The target is a bacterial protein of the MSMEG_0570 family. The site considered here consists of two helical stretches and the loop that follows the second, and the binder is a nanobody. All structures and binding effects described here are computed, and none has been measured.

Target sequence: MPEMTFTVRWPDGRTQSCYSPSLVMHDHLVAGEDYTVAEFLTRTTTALTEASERVRAKFGMYCTSASEQMQELERAGRTLDPQSLVRVLEMNPASLPGES

Starting nanobody: EVQVVESGGGLVQPGGSLRLSCAASGFTSNYNLDYIAWYRQAPGNQHERVAIINDDGKAKYPDSVKGRFTISRDNAKNTGYLQMNSLKSEDTAVYYCARYGISLRRPKTYYYWGQGTQVTVSS

The two are predicted to dock like this:
């Protein structure tokens, strides 16, 4: 199952490299776009939950990496202004397979 | 279903004080993150957020009101407050309370606004 990373810049200027066990994050985020912290948290939680379910459906076990990523993002966002902006800097792979 | 109602506005002289209240009804504690914010708008101006407080009690203010305005919350009463001291004529505006709830179980952000309360600072 193809996995991916996405890199963001938080409103305080820090960058964070994040993991998804599925390419489904491309359905929820666009590289180069800004999202409020509130919207970013809801989109990434939706995507990581879906990604975790795909892993469980294929392998019969819960993906702890997706769960840990969701918790890390919640902790980072809790301390920030919910209306401040998160920039999606990169997604790797940059596009879904077969898109060229 | 959720209602947010502001009160406590009125006419006050420069240097005076007012305390605004923001009561919410129908609001539950089903959110992972919960914020109360106050905004104001004078005619011809954009909305300005003058205070925000998170569910841990951490508050932030813009420089225009810092030191004069204090936001607080009483979670048992589901009510937020804005204490406004040393009021100036430029503080004249309609003040709106906003309530933000972020659920990470059904991932969605909810926000609710009151109808506003007029604050007039006039000599």
């Amino acid at each position: 199952m193809p996995e991916m990373t996405f890199t963001v810049r938080w409103p305080d200027g820090r960058t964070q490299s994040c993991y998804s066990p599925s390419l489904v994050m491309h359905d929820h985020l666009v590289a180069g776009e800004d999202y409020t912290v509130a919207e970013f948290l809801t989109r990434t939680t939706t995507a990581l939950t879906e990604a975790s379910e795909r892993v469980r459906a294929k392998f019969g076990m819960y993906c702890t990496s997706a769960s840990e990523q969701m918790q890390e993002l919640e902790r980072a966002g809790r301390t920030l202004d919910p209306q401040s902006l998160v920039r999606v800097l990169e997604m790797n792979p940059a596009s879904l397979p077969g898109e060229s | 279903e959720v209602q947010v109602v502001e009160s406590g506005g009125g006419l006050v002289q420069p240097g005076g004080s007012l305390r605004l209240s923001c009561a919410a009804s129908g609001f539950t504690s089903n959110y992972n993150l919960d914020y109360i914010a106050w905004y104001r708008q004078a005619p011809g101006n954009q909305h300005e957020r003058v205070a925000i407080i998170n569910d841990d009690g951490k508050a932030k203010y813009p420089d225009s009101v810092k030191g004069r305005f204090t936001i607080s919350r009483d979670n048992a009463k589901n009510t937020g407050y804005l204490q406004m001291n040393s009021l100036k004529s430029e503080d004249t505006a309609v003040y709106y309370c906003a309530r933000y709830g972020i659920s990470l179980r059904r991932p969605k952000t909810y926000y609710y606004w009151g109808q506003g309360t007029q604050v007039t600072v006039s000599s």

Residues are numbered sequentially along each chain, not by an antibody scheme. In the starting design, the nanobody's CDR3 lies against the helices, with I102 on target A38, L104 on L41 and E74, and P107 on T42, T45 and T46. Binder N32 and L33 in CDR1 and D55 in CDR2 surround target R78. Along the target's loop, P82 meets binder Y35 and I52, while D81 and Q83 pair with the framework residues R49 and Y39, respectively. Each variant is compared with the current lead, the best design up to that point.

The first variant, L104W in CDR3, ranks worse than the starting design. The leucine rests against target L41 and E74, whereas with tryptophan the model finds no reliable placement for the nanobody. The double ring may be too bulky for this space between the helices.

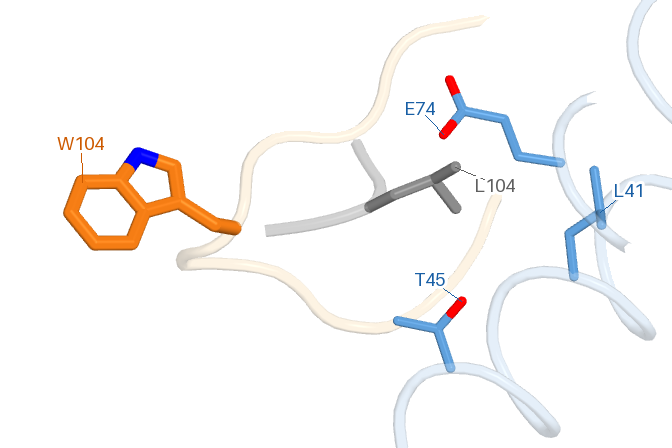
L104W laid onto the earlier design's pose, with the old side chain in gray, the new one in orange, and target L41, T45 and E74 in blue. The close-ups each come from a single predicted structure, whose polar contacts are dashed; the description keeps to bonds found in a majority of the models.

In CDR1, N32V is predicted to be deleterious. N32 hydrogen-bonds to target R78 through its backbone, and the valine variant has no well-defined binding mode. Even a backbone contact can depend on the side chain: valine branches close to the main chain and may disfavor the loop shape that asparagine allows.

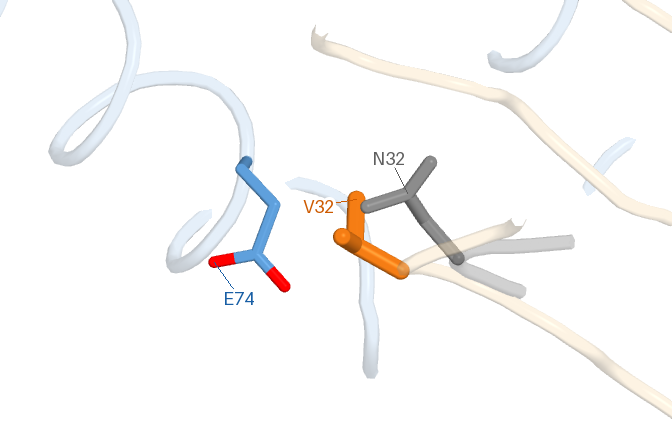
The binder's N32V substitution, shown with target E74.

K60I, in CDR2, is expected to enhance affinity. The lysine only grazes target T79 and D81, while isoleucine settles against D81. Binder K58 also gains a hydrogen bond to the backbone of T79, although P107 loses its contact with target T46. A compact, less flexible side chain seems to fit this loop better than lysine, even beside an acidic residue. This variant becomes the current lead.

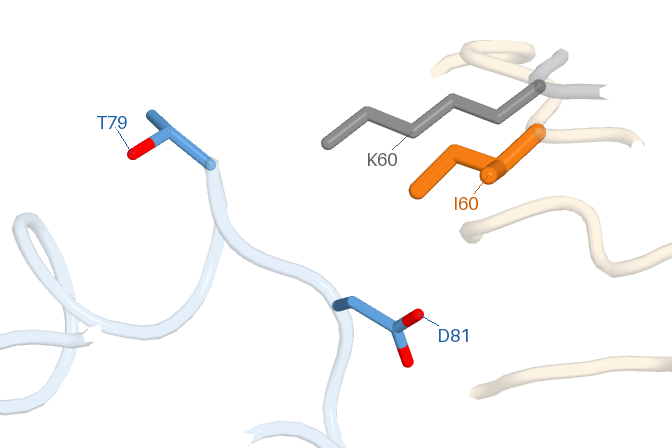
K60I beside target T79 and D81.

With L33V, the nanobody is far less likely to bind, by the model. L33 lies against target R78, and once it is shortened to valine, the complex is no longer predicted with confidence. Arginine offers a hydrocarbon stem as well as a charge, and leucine's reach may be needed to cover it.

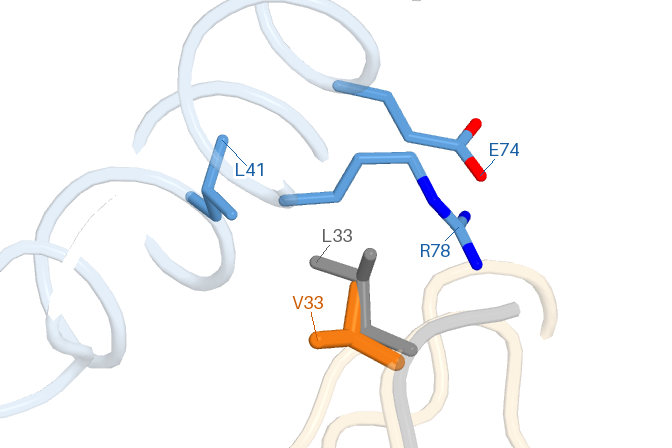
L33V in CDR1, with target L41, E74 and R78.

The CDR3 substitution P107N is computed to be unfavorable. In the current lead, proline touches target T45, and asparagine touches both T45 and T46, so the contacts alone do not explain the result. One possibility is that proline's ring helps hold CDR3 in shape.

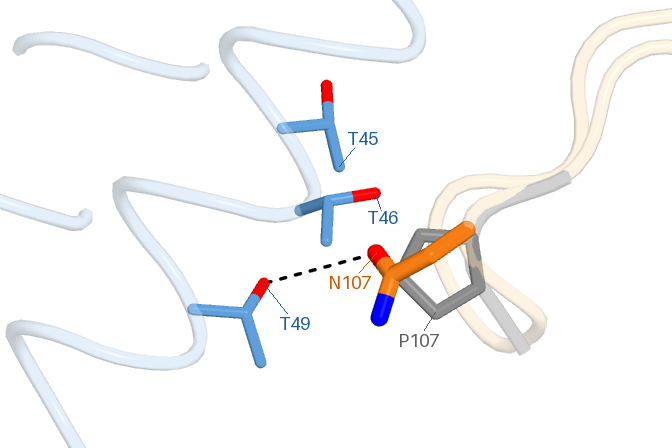
P107N near target T45, T46 and T49.

Back in CDR2, I60V ranks worse than the current lead. Valine, one carbon smaller, no longer keeps a steady contact with target D81. Hydrogen bonds from binder Y39 and R49 to Q83, and from K58 to the T79 backbone, disappear too. Binder Y35 gains a hydrogen bond to the R78 backbone, and R49 and T109 gain packing against D81 and A38, respectively, but these apparently do not compensate. Isoleucine stays.

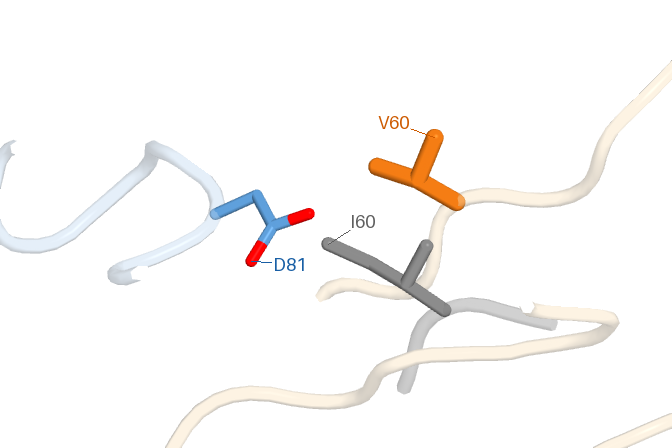
I60V next to target D81.

Y35H, in CDR1, is predicted to be strongly deleterious. The tyrosine sits against target P82, and with histidine no dependable arrangement of the two proteins emerges. Aromatic faces often pair well with proline rings, and the smaller, more polar histidine is probably a poorer partner.

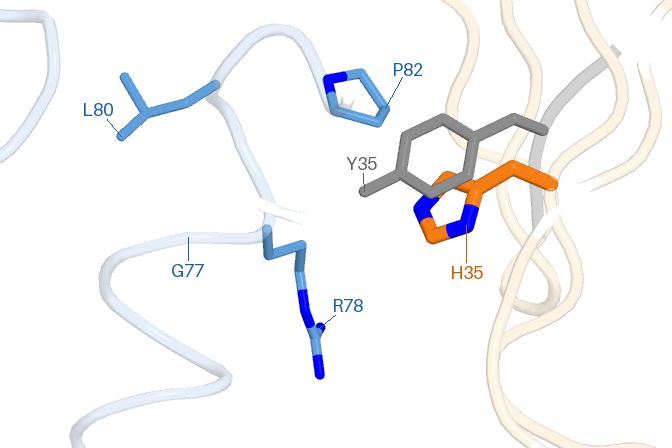
Y35H with target G77, R78, L80 and P82.

The variant carrying I102F is expected to reduce affinity sharply. I102 contacts target A38, but the model cannot settle on a docking for the phenylalanine version. Both side chains are hydrophobic, which points to shape as the problem: a close fit against alanine may leave no room for a rigid ring.

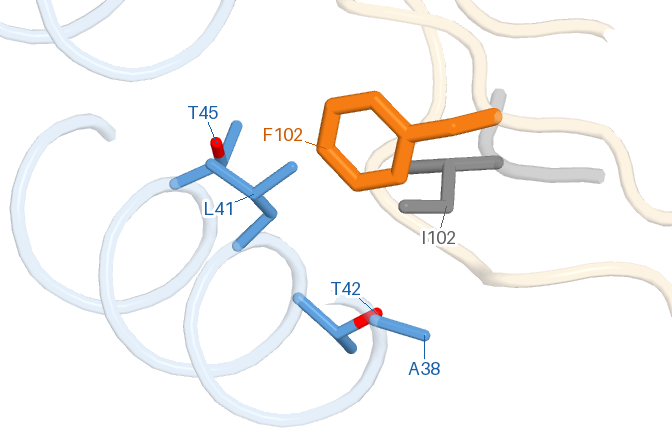
I102F in CDR3, with target A38, L41, T42 and T45.

L33T ranks far worse than the current lead. Leucine's contact with target R78 gives way to an uncertain complex, as it does with valine. Threonine and valine are both short and branched at the beta carbon, so their shared outcome suggests that lost reach or altered shape matters more than polarity.

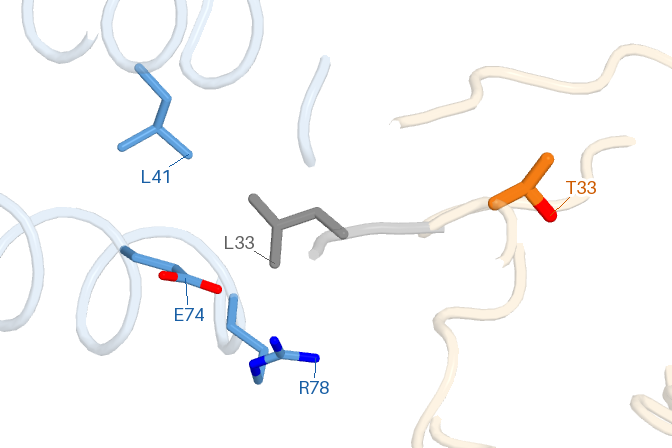
L33T laid onto the earlier design's pose, near target L41, E74 and R78.

In CDR3, G101L is computed to be favorable. Neither glycine nor leucine makes a lasting contact with the target, so the interface offers no direct explanation. Leucine may restrict the loop's flexibility or pack within the nanobody, supporting its neighbor I102. The current lead now carries K60I and G101L.

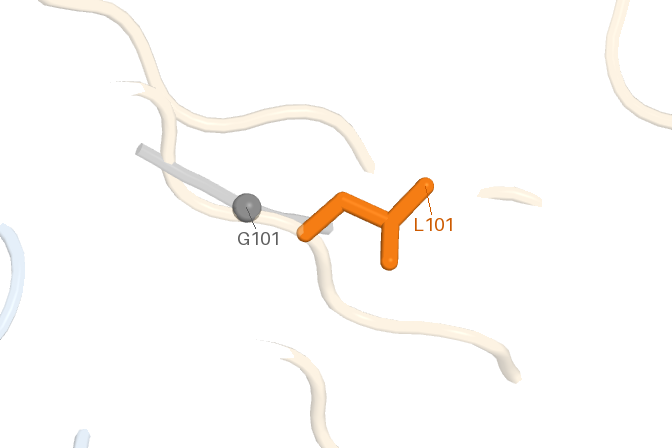
G101L, with no target residue close enough to be drawn.

D56S, in CDR2, is predicted to be neutral. The aspartate only brushes target R78, and serine has no persistent contact at all. This peripheral charge seems to contribute little, and the current lead keeps D56.

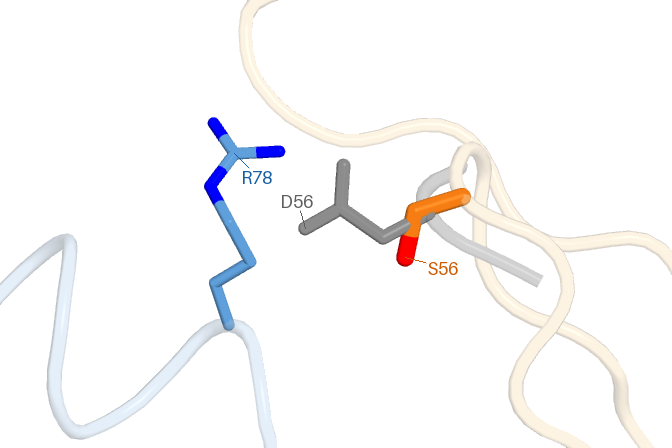
D56S and target R78.

Nearby, N54D makes the nanobody less likely to bind, by the model. N54 forms a hydrogen bond to the backbone of target R78, whereas aspartate makes only glancing contact with R78 and T79. Asparagine's amide can donate a hydrogen bond to a backbone carbonyl and a carboxylate cannot, which plausibly outweighs any attraction to the arginine.

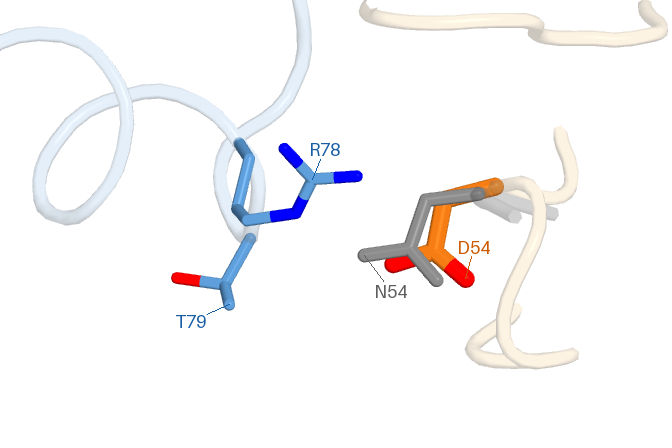
N54D alongside target R78 and T79.

L104H is computed to be highly unfavorable. Leucine's packing against target L41 and E74 is replaced by a complex that the model cannot place reliably. Together with the tryptophan result, this suggests that a flat ring fits here less well than leucine, and histidine's polarity may add a further cost beside L41.

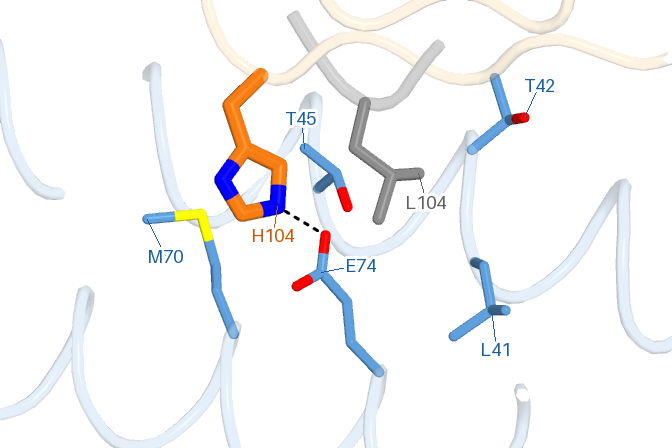
L104H among target L41, T42, T45, M70 and E74.

P107N, now in a lead that includes G101L, is expected to reduce affinity. Here proline lies across target T42, T45 and T46, and asparagine trades that packing for a hydrogen bond to T42, while binder K58 gains packing against T79. Asparagine thus makes different contacts in the two backgrounds yet falls behind in both, consistent with a role for proline's rigid shape.

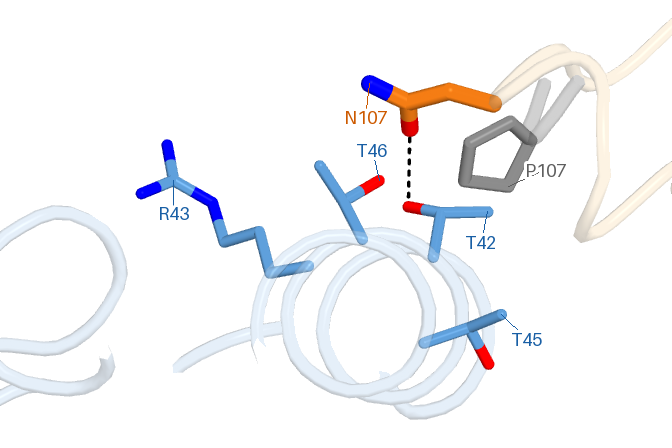
P107N with target T42, R43, T45 and T46.

The CDR1 variant Y35P ranks far worse. Tyrosine's ring is no longer available to target P82, and no convincing bound arrangement is predicted. Proline may also distort the binder's backbone, but since histidine fares badly as well, loss of the tyrosine side chain is the simpler common explanation.

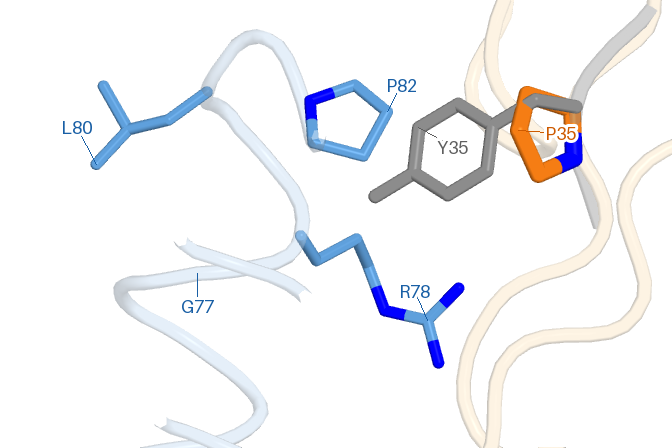
Y35P laid onto the earlier design's pose, with target G77, R78, L80 and P82.

Y100I, in CDR3, is predicted to be strongly beneficial. Tyrosine presses against target P82 and Q83, while isoleucine only skims Q83, so added contact cannot account for the gain. The smaller residue may relieve crowding at the target's loop or better support the base of CDR3. Y100I joins K60I and G101L in the current lead.

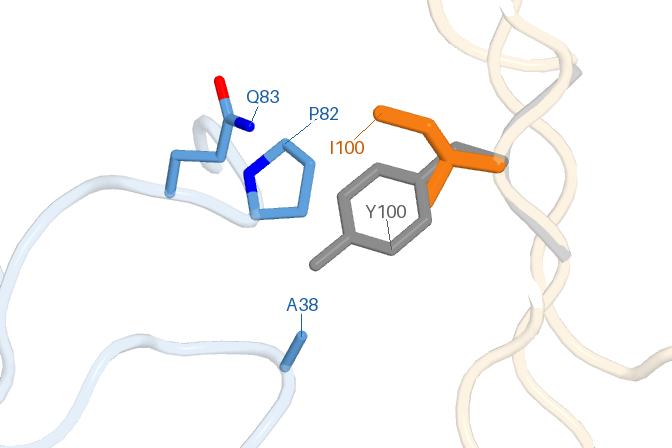
Y100I near target A38, P82 and Q83.

With L104I, the design is much less likely to bind, by the model. Leucine spans target L41, T45 and E74 in this lead, and isoleucine retains only E74. The two are isomers with similar hydrophobicity, so the position of the branch probably determines whether the side chain can reach both helices.

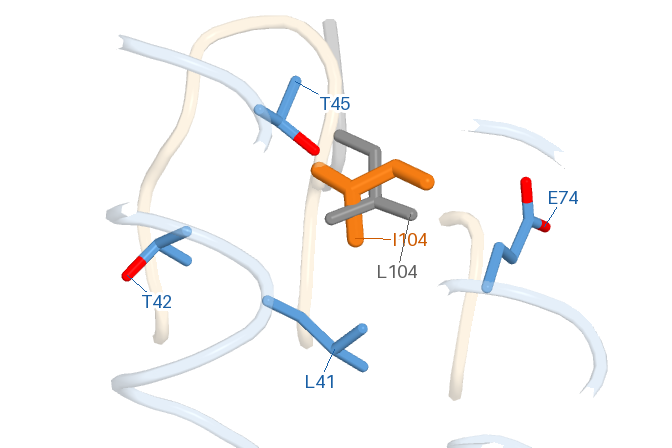
L104I with target L41, T42, T45 and E74.

N32D is computed to be unfavorable. Where asparagine makes its backbone hydrogen bond to target R78, aspartate instead brings a negative charge close to target E74. Binder P107 also loses T45 and T46, although K58 gains packing against T79 and L104 against T42. Repulsion probably contributes, but uncharged valine also ranks worse, which suggests that asparagine itself suits this loop.

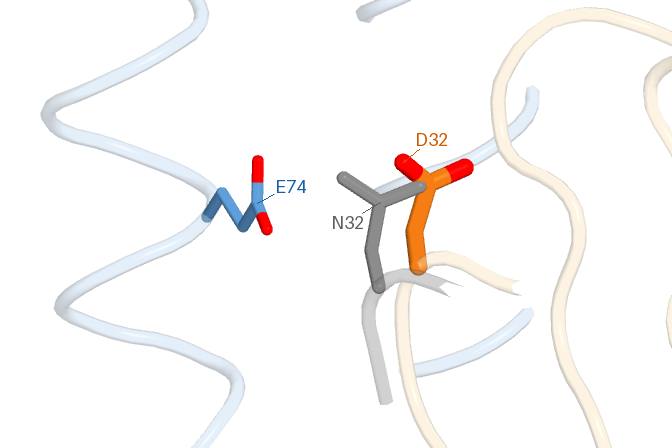
N32D in CDR1, shown with target E74.

D55E ranks about the same as the current lead. Aspartate and glutamate both form a salt bridge with target R78, and the flexible side chains can presumably absorb the extra length. The substitution is not carried forward.

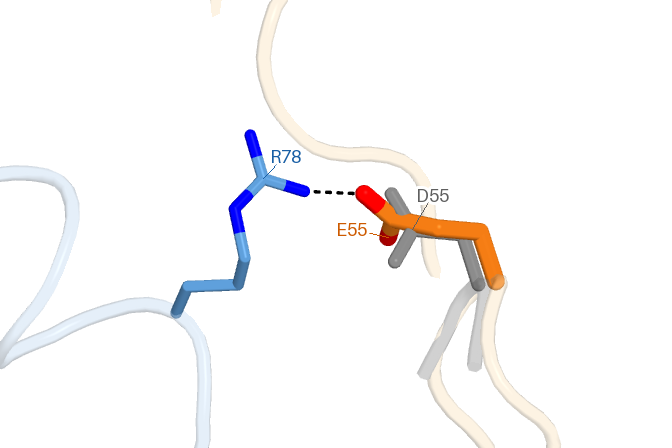
D55E in CDR2, shown with target R78.

The best design overall combines K60I, Y100I and G101L. It ranks far better than the starting nanobody, and its interface is predicted with confidence.

Final nanobody: EVQVVESGGGLVQPGGSLRLSCAASGFTSNYNLDYIAWYRQAPGNQHERVAIINDDGKAIYPDSVKGRFTISRDNAKNTGYLQMNSLKSEDTAVYYCARILISLRRPKTYYYWGQGTQVTVSS

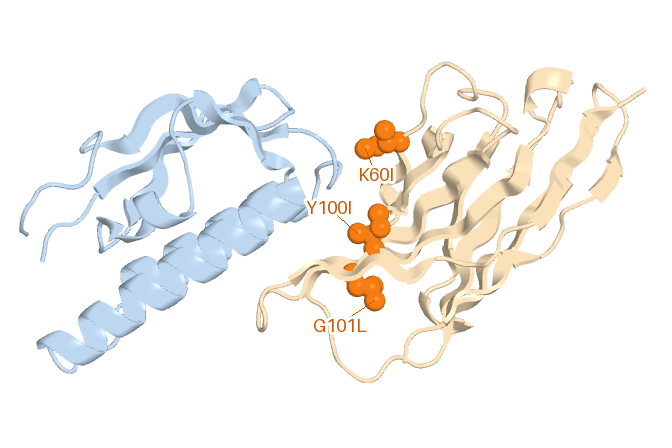
The whole final complex, with the target in pale blue, the binder in pale orange, and the side chains that differ from the start as orange spheres.

The predictions favor a binder that meets this target's helices with closely fitted aliphatic side chains: isoleucine at 102 against A38, leucine at 104 across L41, T45 and E74, and proline at 107 over T42, T45 and T46. Around target R78, they favor leucine at binder position 33 for packing, asparagines at 32 and 54 for hydrogen bonds involving the backbone, and either acidic residue at 55 for the salt bridge. Position 56 accepts serine as readily as aspartate.

Along the target's loop, the preferred design holds P82 with Y35 and I52, and places isoleucine at 60 against D81. Binder K58 bonds to the T79 backbone, R49 to D81 and Q83, and Y39 to Q83, though no variant tests these polar residues or I52. Isoleucine at 100 and leucine at 101 are favored despite little or no target contact, perhaps because they shape CDR3.

The predictions argue against aromatic rings at binder positions 102 and 104, isoleucine at 104, shorter side chains at 33 and 60, negative charge at 32 and 54, and giving up Y35 or P107. At this site, the length and branching of a side chain appear to matter as much as its chemical class.